Q: The target is the cyclin-dependent kinases regulatory subunit: MGQIQYSEKYFDDTFEYRHVVLPPEVAKLLPKNRLLAETEWRAIGVQQSRGWVHYAIHRPEPHIMLFRRPLNYQQNQENQAQAHQTLLAK

The starting minibinder is: MSEEDRRLLEEMLITLMVYVYRSPEKRRRLGLAELERIVADIIDFYNRYRSELSEEVKRRVRRILERARELARRRGETIESLDRFLFQ

Co-folded model of the target and the binder:
């Protein structure tokens, strides 16, 4: 019985990315050619912080799940709150 | 550049990212010939559509190719087309 393997994070100018490699016994639980909602991939055992979106299917190796979320997710929430706060202080 | 061309670029980049950014505990075996082919296809596409790619896309492609070079070098391998592209 294998463990779920989590890649390091990688980035472009818009998103941070991670892929997750499922062992065969977990991979059998994946629906074919369907992106999973957060509750669904947590239910099969994937454990990661909030904001990750199952955004694409890697068809040659469908047991590898592809995730991304906005770059600097937490900082962006903080910056939006500050910008909003500054506008209201006028 | 068509939507189909854009999707093709995305698919090539995803394939390379999965090969390059494997899990810390396992390294997927990646044949040099396979890596060279994927890299060559991406470079070909980049050069064909260079004037139509945004600067953001160009940086993304170069970043991913730099990571592929690092992988090859750590395995003691050199991909001449990749070195030429990155360091011209």
């Amino acid at each position: 019985m294998g463990q779920i393997q989590y890649s390091e994070k990688y980035f472009d100018d818009t998103f941070e990315y991670r892929h997750v490699v499922l062992p065969p016994e977990v991979a059998k639980l994946l629906p074919k050619n369907r992106l999973l909602a957060e509750t669904e991939w947590r239910a099969i055992g994937v454990q990661q912080s909030r904001g990750w979106v199952h955004y694409a299917i890697h068809r040659p190796e469908p047991h590898i799940m592809l995730f991304r979320r906005p770059l600097n997710y937490q900082q962006n929430q903080e910056n939006q709150a500050q910008a909003h706060q500054t506008l209201l202080a006028k | 550049m068509s939507e189909e061309d854009r999707r093709l670029l995305e698919e090539m980049l995803i394939t390379l990212m999965v090969y390059v950014y494997r899990s810390p505990e396992k390294r997927r075996r990646l044949g040099l010939a396979e890596l060279e082919r994927i890299v060559a296809d991406i470079i070909d596409f980049y050069n064909r559509y260079r004037s139509e790619l945004s600067e953001e896309v160009k940086r993304r492609v170069r970043r991913i190719l730099e990571r592929a070079r690092e992988l090859a070098r750590r395995r003691g391998e050199t991909i001449e087309s990749l070195d030429r592209f990155l360091f011209q």

A: Every structure and effect described here comes from computer prediction, with nothing measured in a lab.

Q: What does E56Q+R59E do to the starting binder?

A: Computed binding goes down. In the binder's fourth helix, R59 forms a salt bridge with target D13, while E56 sits against that same aspartate and hydrogen bonds to target T14. The mutant cannot be placed reliably. A glutamate at 59 probably repels D13, though the two changes are not separated.

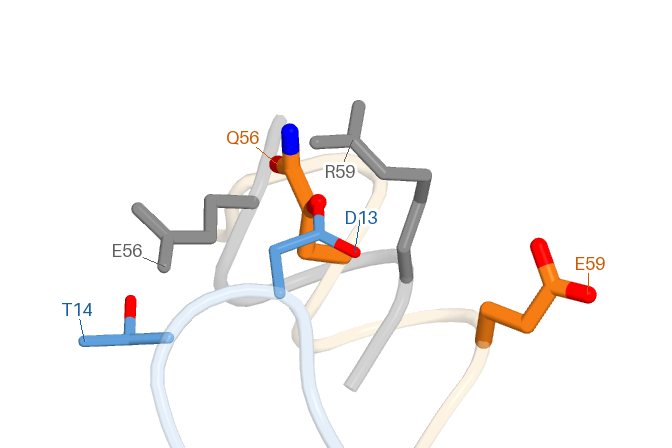
E56Q+R59E near target D13 and T14, with old side chains in gray, new ones in orange and target residues in blue. Dashes in these pictures mark polar contacts in a single prediction; only those that persist from model to model count as bonds in the text.

Q: And E25Q+R63E?

A: It also sends computed binding down. Binder E25, in the second helix, rests on target Q5, and R63, in the fourth, pairs with target D13. No dependable binding mode emerges for the mutant. Turning an acid toward D13 is again a likely cause, but E25Q may contribute.

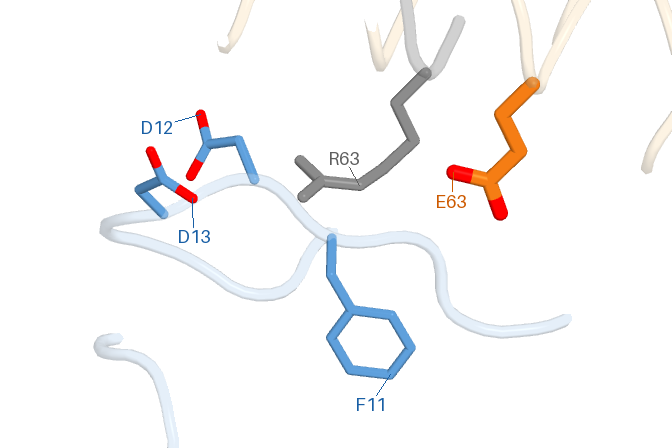
R63E beside target F11, D12 and D13.

Q: How does E56N+R60E fare?

A: Computed binding goes down, and the binder's placement becomes uncertain. E56N removes a negative charge near target D13, but also alters the side chain that hydrogen bonds to target T14. R60E reverses a charge that pairs with target D12. Any relief at 56 seems insufficient to offset these costs.

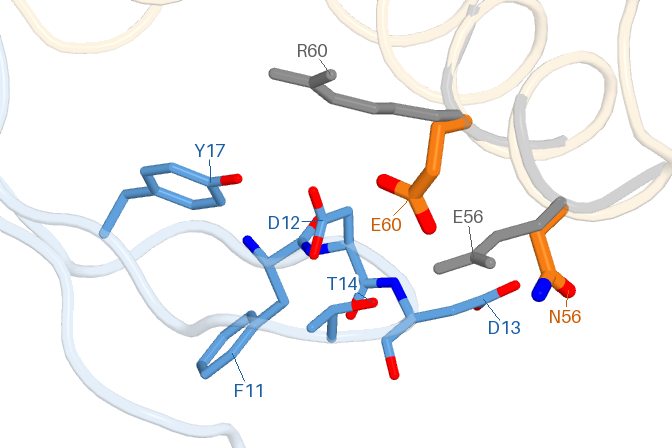
E56N+R60E laid onto the earlier design's pose, with target F11, D12, D13, T14 and Y17.

Q: What about I14R+M17L, in the first helix?

A: This pair takes computed binding down, so the starting design remains the template. There, binder I14 lies against target L66 and binder M17 against target Y10. The mutant has no trustworthy pose. A charge beside leucine could be costly, as could a shorter, branched side chain beside the tyrosine ring.

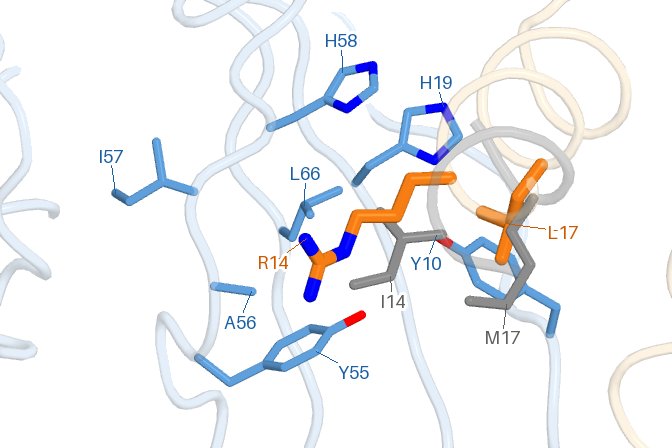
I14R+M17L among target residues including Y10, H58 and L66.

Q: What happens with R60K+L71R?

A: Computed binding goes up, and this mutant becomes the template. Binder K60 keeps the arginine's packing and salt bridge with target D12 and adds a hydrogen bond to target Y17. Position 71, farther along the fourth helix, has no consistent target contact before or after. The visible gain is at 60, but neither change can take sole credit.

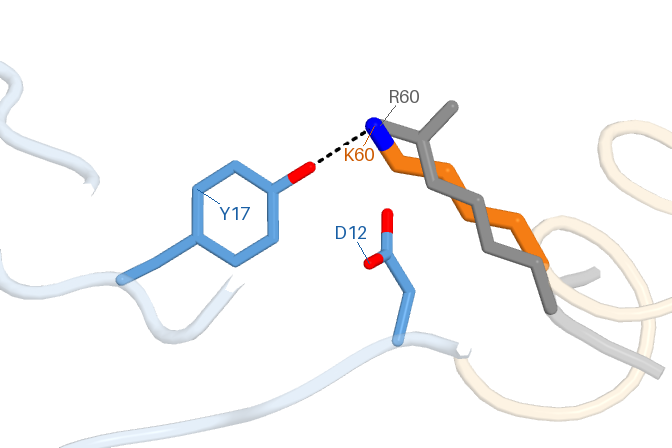
R60K with target D12 and Y17.

Q: On that template, what does E25N do?

A: Computed binding stays about level, and the change is not kept. Binder E25 lies against target Q5 and hydrogen bonds to it, whereas the shorter asparagine only grazes it. The bond from binder K60 to target Y17 also disappears, which suggests that these contacts matter little here.

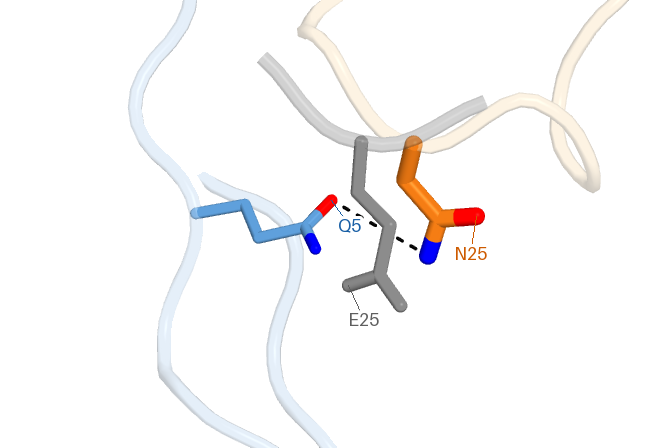
E25N next to target Q5.

Q: And R59M?

A: Computed binding goes down. Methionine keeps a long, flexible side chain but cannot make binder R59's salt bridge with target D13, and the mutant finds no clear pose. Since no acid is introduced, simply losing the positive group appears to hurt.

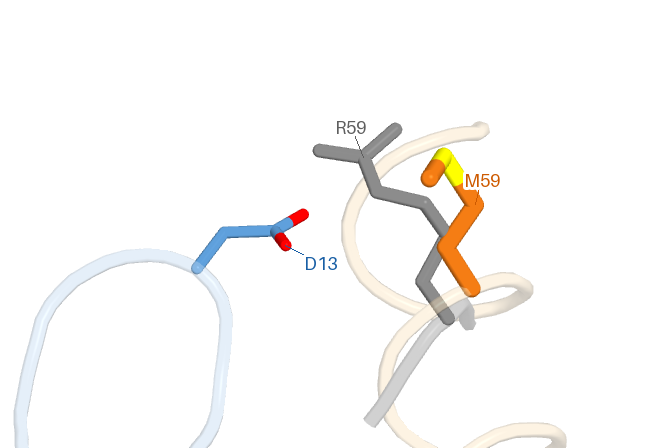
R59M next to target D13.

Q: What comes of V18S+S23A?

A: Computed binding goes down sharply. In the template, binder V18 on the first helix nestles against target H19 and I64, while S23 in the following loop only skims target Q5, Y6 and S7. The mutant's position is unresolved. A small polar serine in a hydrophobic contact is the likelier problem, although the pair cannot establish that.

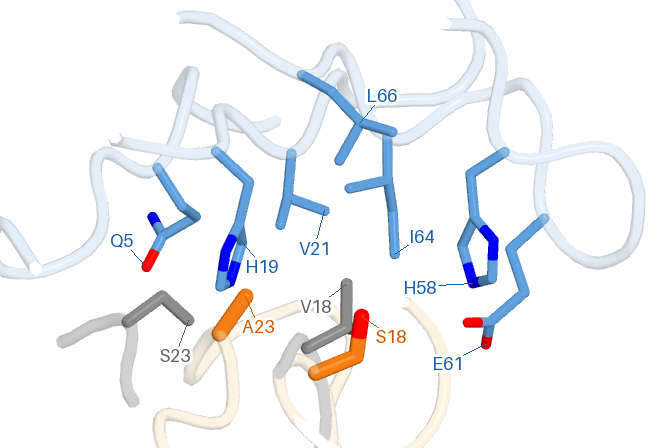
V18S+S23A laid onto the earlier design's pose, with target residues including Q5, H19, H58 and I64.

Q: What is the effect of P24L?

A: It moves computed binding down. Binder P24, at the start of the second helix, brushes target Q5 and Y6, and leucine brushes only Q5. Such faint contacts do not explain the result. Proline's rigidity may help shape this turn of the binder.

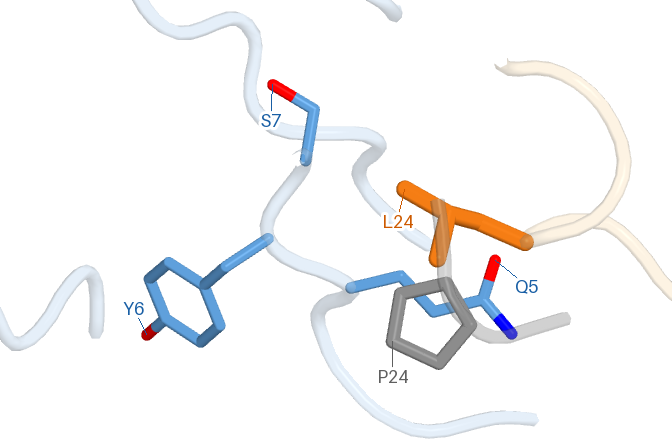
P24L near target Q5, Y6 and S7.

Q: How about R67Q?

A: Computed binding goes up by a wide margin, making this the new template. Binder R67, in the fourth helix, forms a salt bridge with target E8. Glutamine instead lies against target Y10 and F11 and hydrogen bonds to the F11 backbone.

The pose shifts as well. Binder Y21 gains packing against target S7 and H19, and binder R22 pairs with target E61. Binder E56 loses both its hydrogen bond to target T14 and an unfavorable approach to target D12. The shorter, neutral amide seems to let the whole binder settle into a better fit.

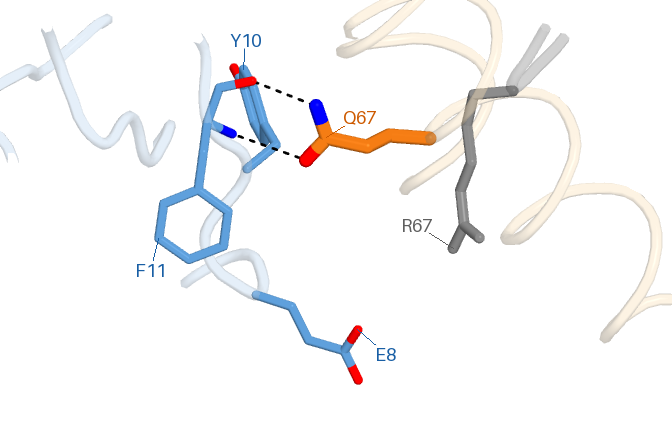
R67Q with target E8, Y10 and F11.

Q: With Q67 in place, what does M17L do alone?

A: Computed binding goes down steeply. Binder M17 rests on target Y10, but leucine leaves that ring and makes only glancing contact with target H19. Binder Y21 also comes away from target S7 and H19, and binder R59 loses its bridge to target D13. Methionine's reach and flexibility probably help hold the pose.

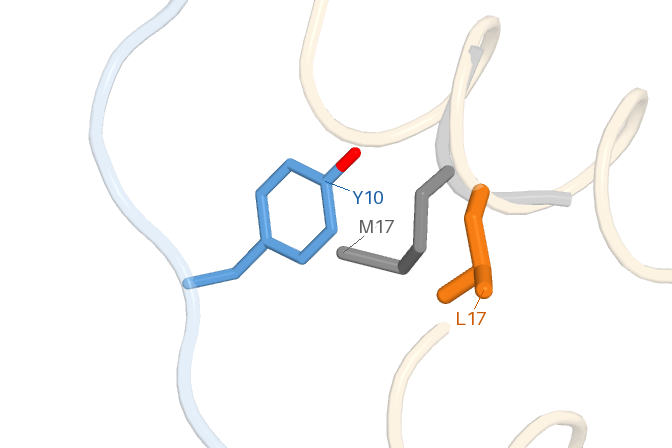
M17L beside target Y10.

Q: And E10R+M17R?

A: Here too computed binding goes far down. Binder E10, in the first helix, hardly reaches target Y55, and R10 has no stable contact. Binder R17 still meets target Y10 and adds target Y17, yet the same binder Y21 and R59 contacts vanish as with M17L. A bulky charged tip may fit poorly at 17, though E10R could share the blame.

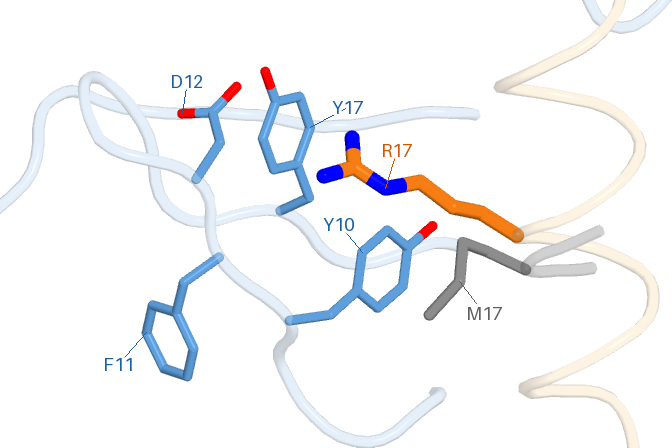
M17R with target Y10, F11, D12 and Y17.

Q: What does V18I give?

A: Computed binding goes up, and I18 joins the template. Like valine, it sits against target H19, H58 and I64. Elsewhere, binder R63 gains a hydrogen bond to the backbone of target D12. Isoleucine keeps valine's branching at the beta carbon and adds a carbon, so it plausibly fills the same site more fully.

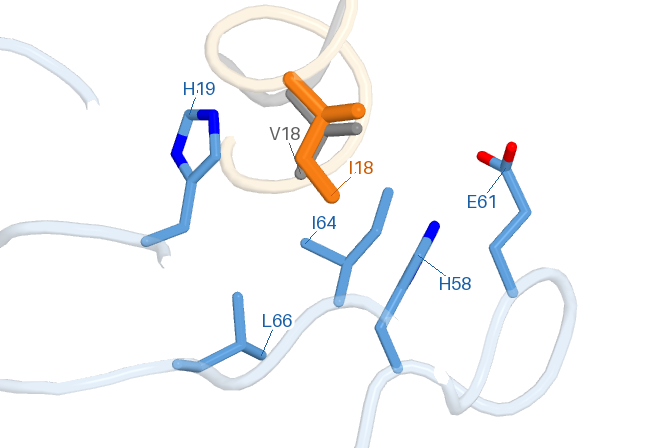
V18I among target H19, H58, E61, I64 and L66.

Q: What about I18A?

A: With alanine, computed binding goes down a long way, and no convincing pose remains. A lone methyl group presumably cannot span target H19, H58 and I64 as the binder's isoleucine does. That agrees with the earlier mutant carrying serine here.

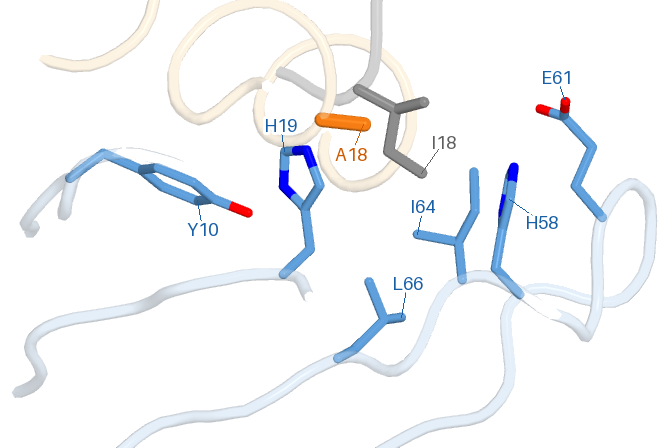
I18A laid onto the earlier design's pose, with target residues including H19, H58 and I64.

Q: And I18L?

A: Computed binding goes down heavily. Leucine still contacts target H19, H58 and I64 and even adds L66, but binder R63 loses its packing and backbone hydrogen bond with target D12. Leucine and isoleucine are the same size, so shape is the likely issue: branching farther from the backbone may nudge the binder out of position.

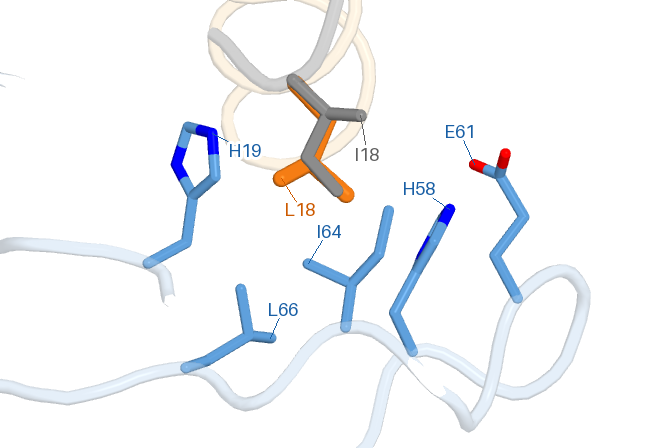
I18L among target H19, H58, E61, I64 and L66.

Q: How does Q67Y compare with the template?

A: It drives computed binding far down. Tyrosine keeps contact with target Y10, but trades glutamine's packing and hydrogen bond at target F11 for a bond to the backbone of target K9. Binder Y21 leaves target Y10, and binder E56 comes near the like-charged target D13. The ring seems too bulky to preserve the arrangement glutamine allows.

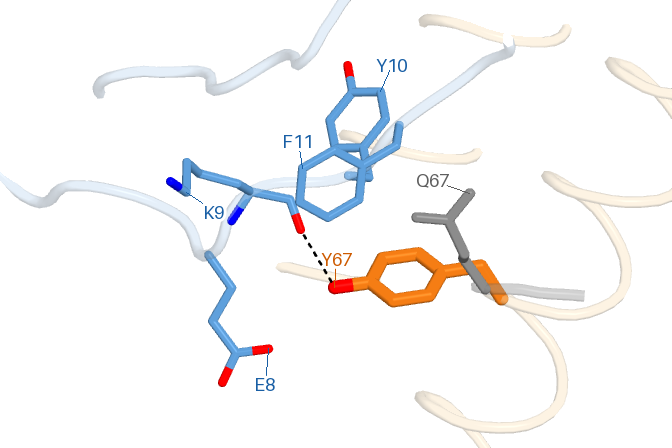
Q67Y with target E8, K9, Y10 and F11.

Q: What follows from R63S+R71N?

A: Computed binding goes down. Binder R63 lies against target D12, bonds to its backbone and pairs with target D13, while R71 in this template forms a salt bridge with target E8. Serine merely grazes target F11, and asparagine scarcely reaches E8. Binder Q67 also stops packing against F11. Both replacements lack arginine's length and charge, and either could be responsible.

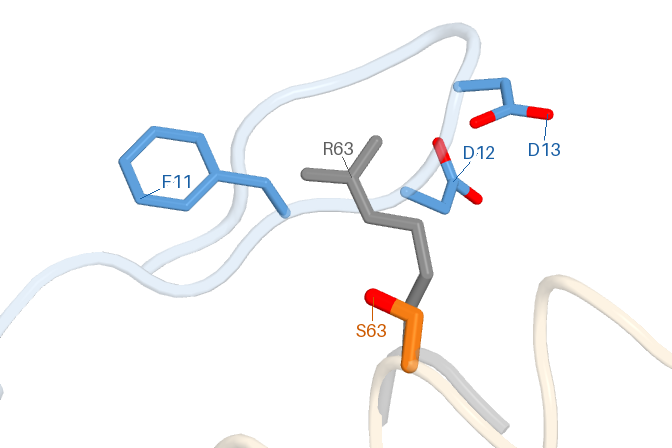
R63S beside target F11, D12 and D13.

Q: What does R71D do?

A: Computed binding goes down sharply. The salt bridge from binder R71 to target E8 is gone, and aspartate finds no lasting partner. Binder Q67 also loses its hold on target Y10 and F11, including the backbone hydrogen bond. Repulsion from E8 may push this part of the helix away.

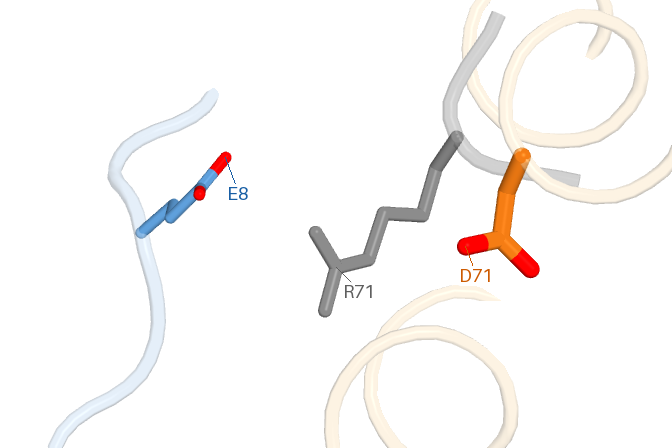
R71D near target E8.

Q: And Q67R?

A: Restoring arginine takes computed binding far down. It pairs with target E8 again, giving up glutamine's contacts with target Y10 and F11, and the pose shifts. Binder I18 reaches target L66, binder E25 meets target Q5, and binder Y21 makes a backbone hydrogen bond with target H19. However, Y21 no longer packs against target S7 and H19, and binder R22 parts from target E61. This supports the idea that position 67 governs how the binder sits.

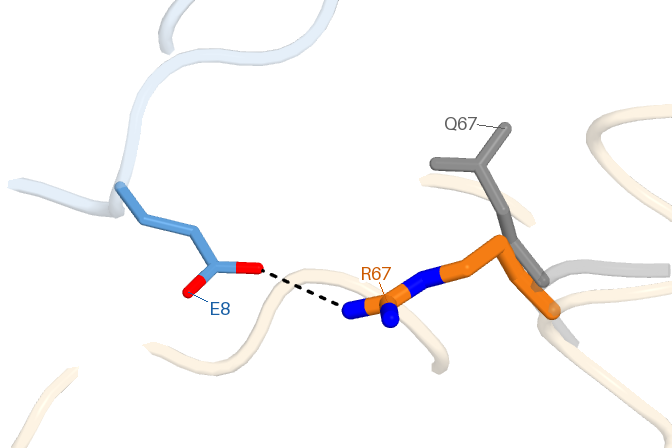
Q67R near target E8, with the old binder laid onto the new pose.

Q: Which design comes out best overall?

A: The template carrying V18I+R60K+R67Q+L71R. Its computed binding is far above that of the starting design, and its interface is predicted with confidence. Its sequence is: MSEEDRRLLEEMLITLMIYVYRSPEKRRRLGLAELERIVADIIDFYNRYRSELSEEVKRKVRRILEQARERARRRGETIESLDRFLFQ

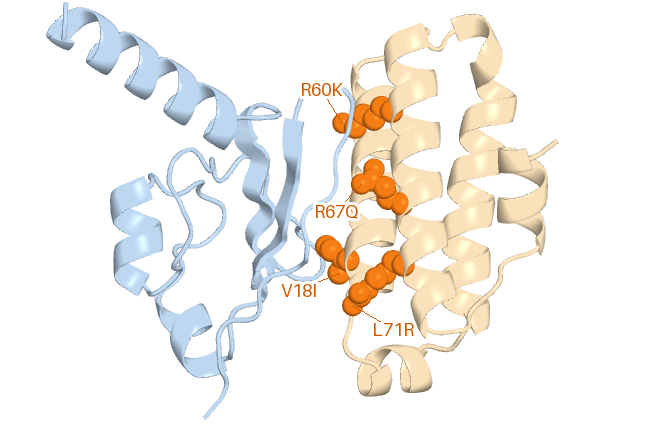
The whole final complex, with the target in pale blue, the binder in pale orange and side chains that differ from the start as orange spheres.

Q: What does this target want from a binder?

A: The predictions favor closely fitted hydrophobic side chains on the binder's first helix and positive charges along its fourth. Binder position 18 does best with a beta-branched side chain, isoleucine ahead of valine, against target H19, H58 and I64. Position 17 favors methionine against target Y10. Around them, binder I14 meets target H58 and L66, binder Y21 covers target S7, E8, Y10 and H19, and the binder's loop residue R22 pairs with target E61, though none of these three is changed alone.

On the fourth helix, R59, K60 and R63 engage the target's acidic loop at D12 and D13, while binder R71 and the untested R74 pair with target E8. Between these groups, position 67 favors neutral glutamine, which lies against target Y10 and F11 and bonds to the F11 backbone.

The predictions argue against acids facing target E8, D12 or D13, and against removing the positive charges that meet them. They also disfavor small residues at binder position 18, leucine at 17 or 18, and arginine or tyrosine at 67, even when the replacement offers a new contact of its own.